User: How can a nanobody grip a surface where oily side chains lie among charged ones, across helices and a loop? The target is a phage protein from Bacillota.

Target sequence: MLKQKTVKINGKEFTIQRIPFKSYMDMIDRHSNKYGILMKSPYIEELFKHCVINPKIKMSDFDDDFETAGKLVNEIESFLQTKVNPSSSEKESKE

Starting nanobody: QVQLVESGGGLVQPGGSLRLSCAASGFILIFWAVNWYRQVPGQGLEWVTSIRLTGITEYADSVKGRFTVSRDNPKSTVSLQMNSLKPEDTGVYYCMARSFGLSSSQHWGQGTQVTVSS

Backbone model:
Amino acid sequence: MLKQKTVKINGKEFTIQRIPFKSYMDMIDRHSNKYGILMKSPYIEELFKHCVINPKIKMSDFDDDFETAGKLVNEIESFLQTKVNPSSSEKESKE
Amino acid sequence: QVQLVESGGGLVQPGGSLRLSCAASGFILIFWAVNWYRQVPGQGLEWVTSIRLTGITEYADSVKGRFTVSRDNPKSTVSLQMNSLKPEDTGVYYCMARSFGLSSSQHWGQGTQVTVSS
């Protein structure tokens, strides 16, 4: 079972979920060019599709709220890139 | 403190080999693509090779078949094995790590000199 957490961003709640490490690495390389430069739009779209389980969202839901979209991506990336086993308080102390 | 440090440069005869290393400190390379560039005298920076997160590699045509890039994520290092060196390979070699995400960043090493001369 993949770890989940609920975050609140500008008064809205999102339940986000981790994905397998290999799947995340493949997703990054899939949307990168040969220099390792990430094509952000297709990357964010896939990130939302696989890592945001509630509510169901798409990129256009944020056409009037770029700030929430940016913060949500940051929350997902932080959740995927940090250790989840030893200390949850250490992760929560980072805004 | 975030740093990339290259090592392994030196003077070598044509046809010889060198192995460059790029070591990260203050961060781990698992989420970073790494590129090697070189500054050849009288030219701008030339892209040499890249290695992406999952180990996918690309090479400039001028080095294909002679150079091999590899990464060791637990050790936070990337290595560049350079074989069959030619005088035109002379230059300062830089590694560059690029993170992903909306706020991606780049870190450059200080460079290491490679001189191929008889």

Reply: It has to cover nonpolar surface without stranding polar groups away from water or a partner. All structures and outcomes here come from computation, with nothing measured at the bench. Numbering is sequential along each chain, and each candidate is compared with its parent, the best design so far.

User: What does N35→Y in CDR1 do?

Reply: It is predicted to bind worse. Binder N35 hydrogen-bonds to the backbone of target Y35 in the loop. A bulky ring may not fit there, though the candidate has no reliable pose to confirm this.

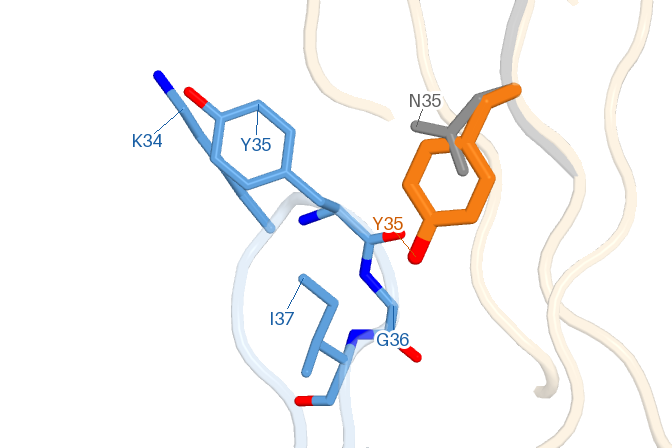
N35→Y laid onto the parent's pose near target K34, Y35, G36 and I37, with the old side chain gray, the new orange and the target blue. Dashes in these pictures mark polar contacts in a single prediction; the text follows the consensus of the predictions, so the two can differ.

User: And F100→A with L102→V in CDR3?

Reply: This pair is predicted to bind far better and becomes the parent. F100 lies against target Y24, I28 and Q81, while alanine keeps only I28. V102 retains leucine's contacts with target K40, I44 and V73, adding Y43 and a backbone hydrogen bond to E77. Smaller side chains may let CDR3 settle closer, but neither replacement can be credited alone.

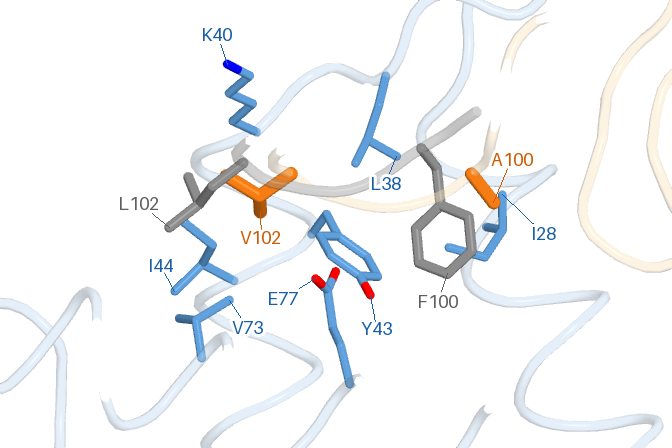
F100→A and L102→V with target I28, K40, Y43, I44, V73 and E77.

User: What about I30→V in CDR1 with L53→E in CDR2?

Reply: Predicted binding is far worse. Binder residue 30 touches target F21 either way. L53 rests on target M25 and I28 and bonds through its backbone to D29, whereas glutamate only grazes the first two. A negative charge probably suits neither that oily patch nor the nearby acid.

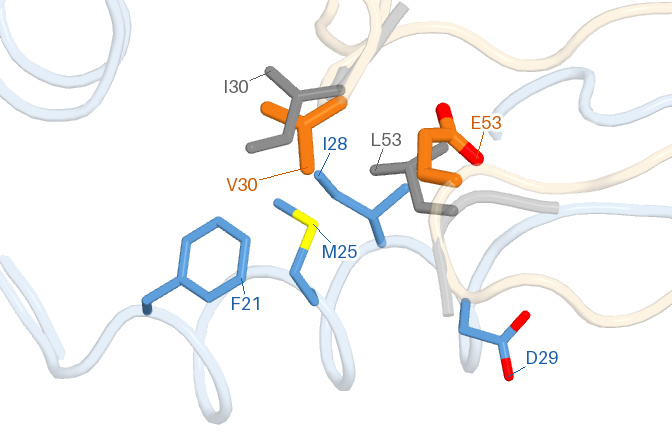
I30→V and L53→E beside target F21, M25, I28 and D29.

User: How do L53→V and V102→W fare together?

Reply: They are expected to bind worse. V53 still meets target M25 and I28, but the backbones of binder residues 53 and 54 lose their bonds to D29. W102 gains a backbone bond to target K40 and gives up Y43. Either replacement could be responsible.

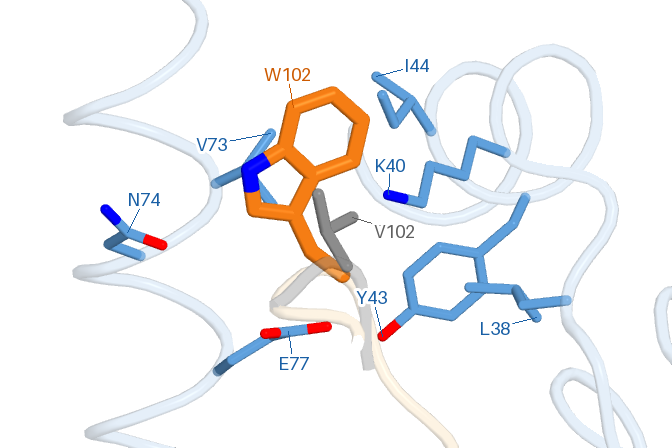
V102→W among target K40, Y43, I44, V73 and E77.

User: What if I30→V comes with S105→V?

Reply: The candidate is predicted to bind better, so both carry forward. V30 keeps the contact with target F21, and binder residue 105 in CDR3 has no lasting contact before or after. The contacts leave this gain unexplained.

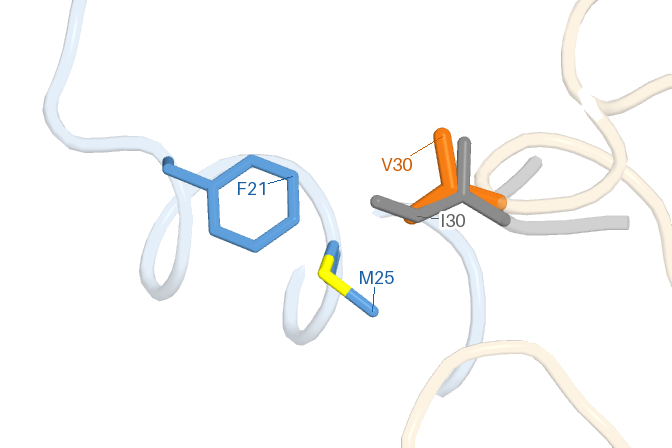
I30→V next to target F21 and M25.

User: And L53→V with V102→A?

Reply: Modelled binding is much worse. V53 again lacks the backbone bond to target D29. A102 keeps backbone bonds to target K40 and E77 but no longer reaches Y43, I44 or V73, suggesting that a methyl group is too small for this hydrophobic patch.

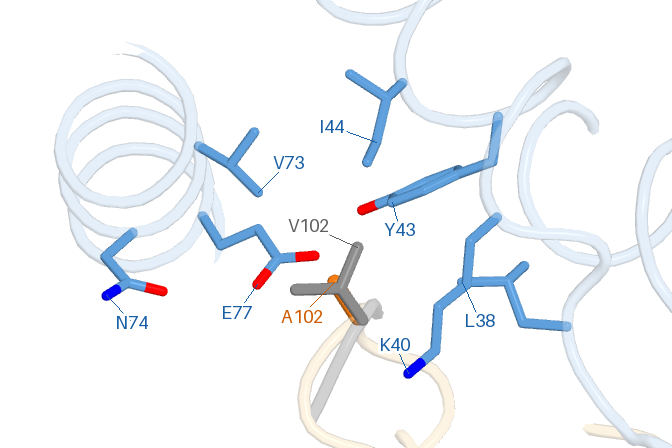
V102→A with target K40, Y43, I44, V73 and E77.

User: What does L53→W do alone?

Reply: It is predicted to bind far worse. Tryptophan covers target M25, I28 and D29 and hydrogen-bonds to D29 and the M25 backbone, but leucine's backbone bond to D29 is gone. The large ring may disturb how CDR2 sits, despite the added contacts.

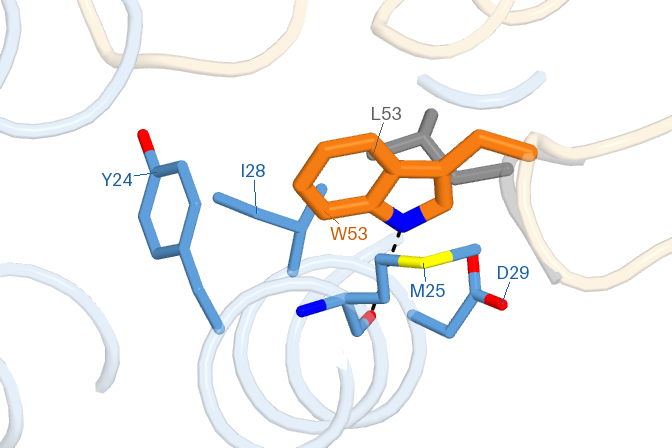
L53→W beside target Y24, M25, I28 and D29.

User: How about S50→D in CDR2?

Reply: Far worse binding is predicted. Binder S50 hydrogen-bonds to the backbone of target K34. Aspartate is charged and cannot donate a hydrogen bond as a hydroxyl does, a plausible cause, although the candidate cannot be placed with confidence.

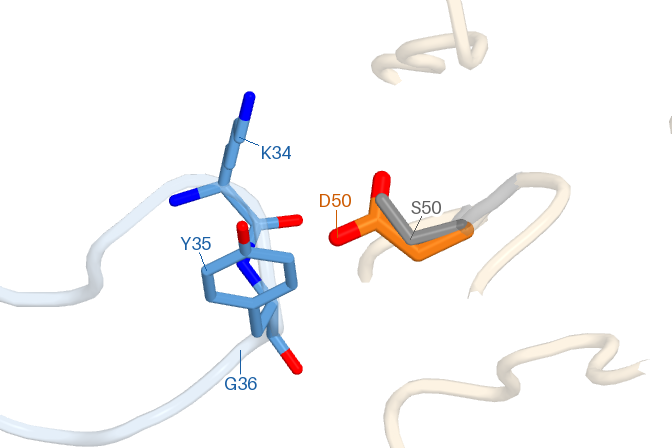
S50→D laid onto the parent's pose near target K34, Y35 and G36.

User: And R52→N with L53→A?

Reply: This candidate is also expected to bind much worse. In the parent, R52 lies along target D29 and G36 and bonds to the S32 backbone, while L53 covers target M25 and I28. Shortening both probably removes that support, but no dependable pose emerges.

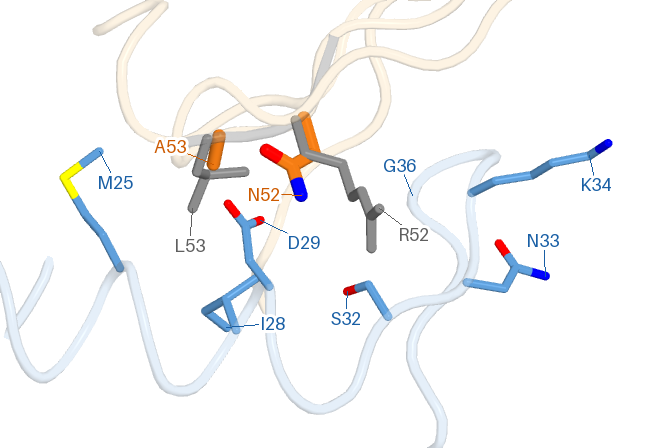
R52→N and L53→A laid onto the parent's pose near target M25, I28, D29, S32 and G36.

User: What happens with G101→R in CDR3?

Reply: It is predicted to bind better and becomes the parent. Glycine only brushes the target, whereas arginine runs along target E77 and Q81 and hydrogen-bonds to N74 and S78. Binder A100 gains a backbone bond to target Q81, while V102 loses its bond to target K40. A long polar side chain seems to suit this polar helix face.

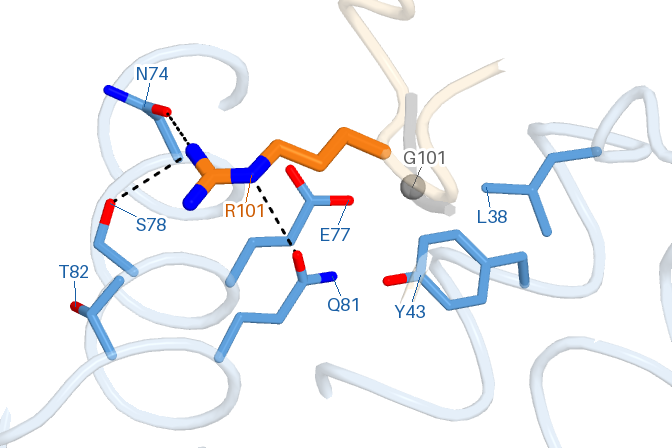
G101→R with target N74, E77, S78 and Q81.

User: What about W32→Y in CDR1 with E58→N in CDR2?

Reply: Together they are predicted to bind far worse. Binder residue 32 makes no stable contact in either form. N58 still touches target K34 but lacks the charge to complement it, and contacts with target F21, N74 and Q81 drop away elsewhere. Lost attraction or altered CDR1 support could each contribute.

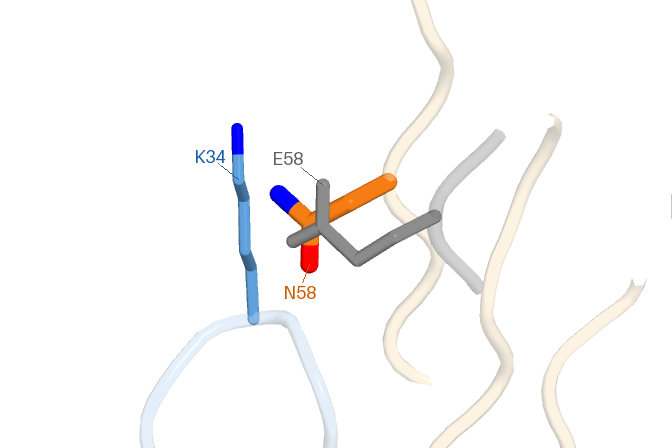
E58→N beside target K34.

User: And R98→M with V102→S, both in CDR3?

Reply: Computed binding is far worse. Methionine keeps arginine's contact with target I37, but serine loses valine's hold on target K40, Y43, I44, V73 and E77. A small polar group likely suits that patch poorly, though M98 may share the blame.

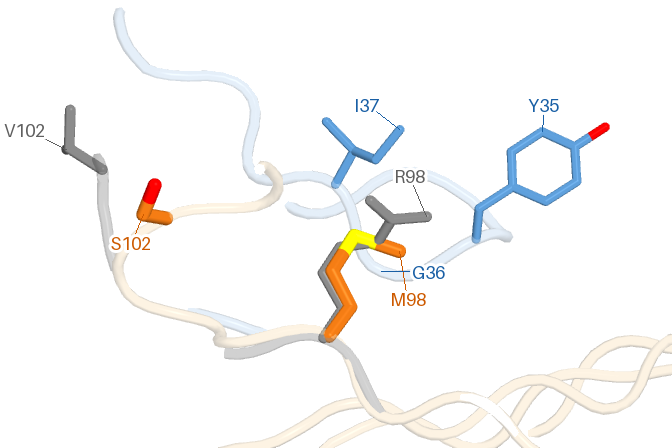
R98→M and V102→S, with the old binder laid onto the new pose, near target Y35, G36 and I37.

User: How does E58→F fare?

Reply: It is predicted to bind much worse. Phenylalanine still lies against target K34, but the pose shifts, separating binder V30, F31 and L53 from target F21, Q81 and M25 respectively. Like asparagine it is uncharged, which suggests that glutamate's attraction to the lysine matters.

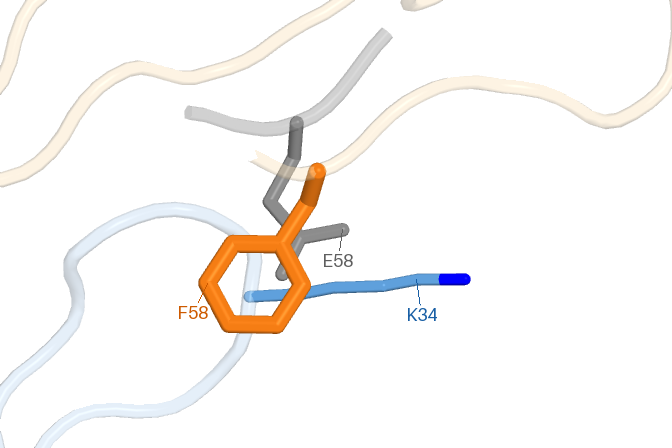
E58→F next to target K34.

User: What does R101→T do?

Reply: Predicted binding is about the same, and the parent keeps arginine. Threonine touches target E77 but gives up Q81 and the hydrogen bonds to N74 and S78. Those bonds therefore look dispensable, and arginine's advantage over glycine may come from contact with E77 or a less flexible loop.

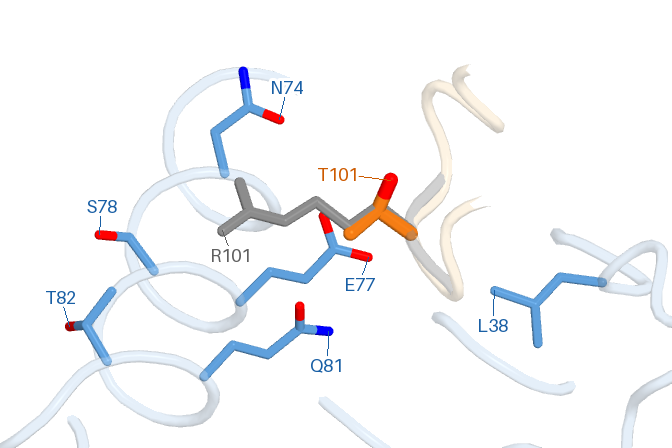
R101→T with target N74, E77, S78 and Q81.

User: And R98→Y with V102→A?

Reply: The pair is expected to bind far worse. Tyrosine preserves the contact with target I37. Alanine makes backbone bonds to target K40 and E77 and touches Y43 and I44, but misses V73, while binder R52 loses its contacts with target D29, S32 and G36. An underfilled patch is again plausible, though the two effects cannot be separated.

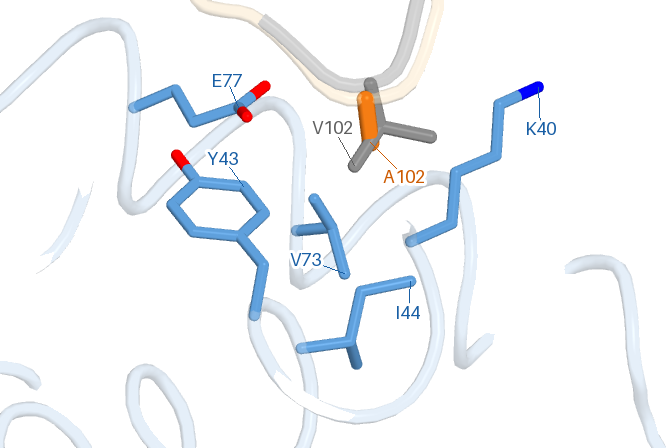
V102→A among target K40, Y43, I44, V73 and E77.

User: What about S50→P with I56→Q in CDR2?

Reply: Much worse binding is predicted. Proline touches target K34 but has no hydroxyl to bond with its backbone, and glutamine loses isoleucine's contact with target D29. Either loss could matter, as could proline's constraint on the binder's backbone.

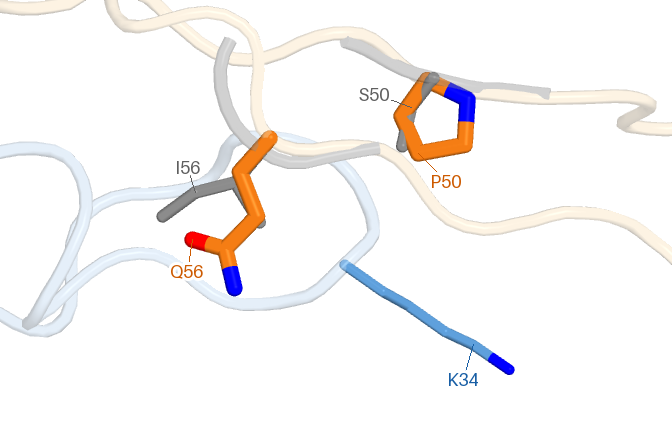
S50→P and I56→Q, with the old binder laid onto the new pose, near target K34.

User: Which design comes out best overall?

Reply: The one carrying I30→V, F100→A, G101→R, L102→V and S105→V. It is predicted to bind far better than the start, with a confidently modelled interface.

Final sequence: QVQLVESGGGLVQPGGSLRLSCAASGFILVFWAVNWYRQVPGQGLEWVTSIRLTGITEYADSVKGRFTVSRDNPKSTVSLQMNSLKPEDTGVYYCMARSARVSSVQHWGQGTQVTVSS

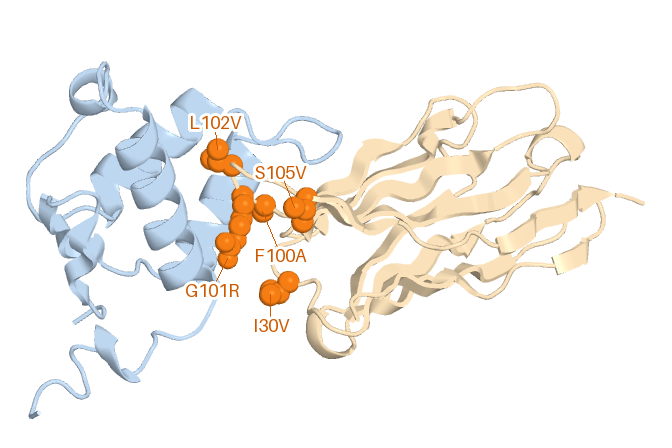
The whole final complex, target pale blue and binder pale orange, with side chains that differ from the start as orange spheres.

User: What does this target want from a binder?

Reply: The predictions favor moderately sized hydrophobic side chains on its oily patches: binder L53 on target M25 and I28, and binder V102 among target Y43, I44 and V73, paired with a small A100. At binder position 101, arginine or threonine serves against target E77.

Around the target's loop, they favor keeping binder N35, S50 and R52 to hydrogen-bond with its backbone, and acidic E58 beside target K34. The backbones of binder residues 53 and 54 are best left bonded to target D29.

They disfavor bulky rings at binder positions 35, 53 and 58 and aspartate at 50. Charge or a shorter side chain at 53, and tiny or very large residues at 102, also look unfavorable, though that evidence comes only from paired replacements.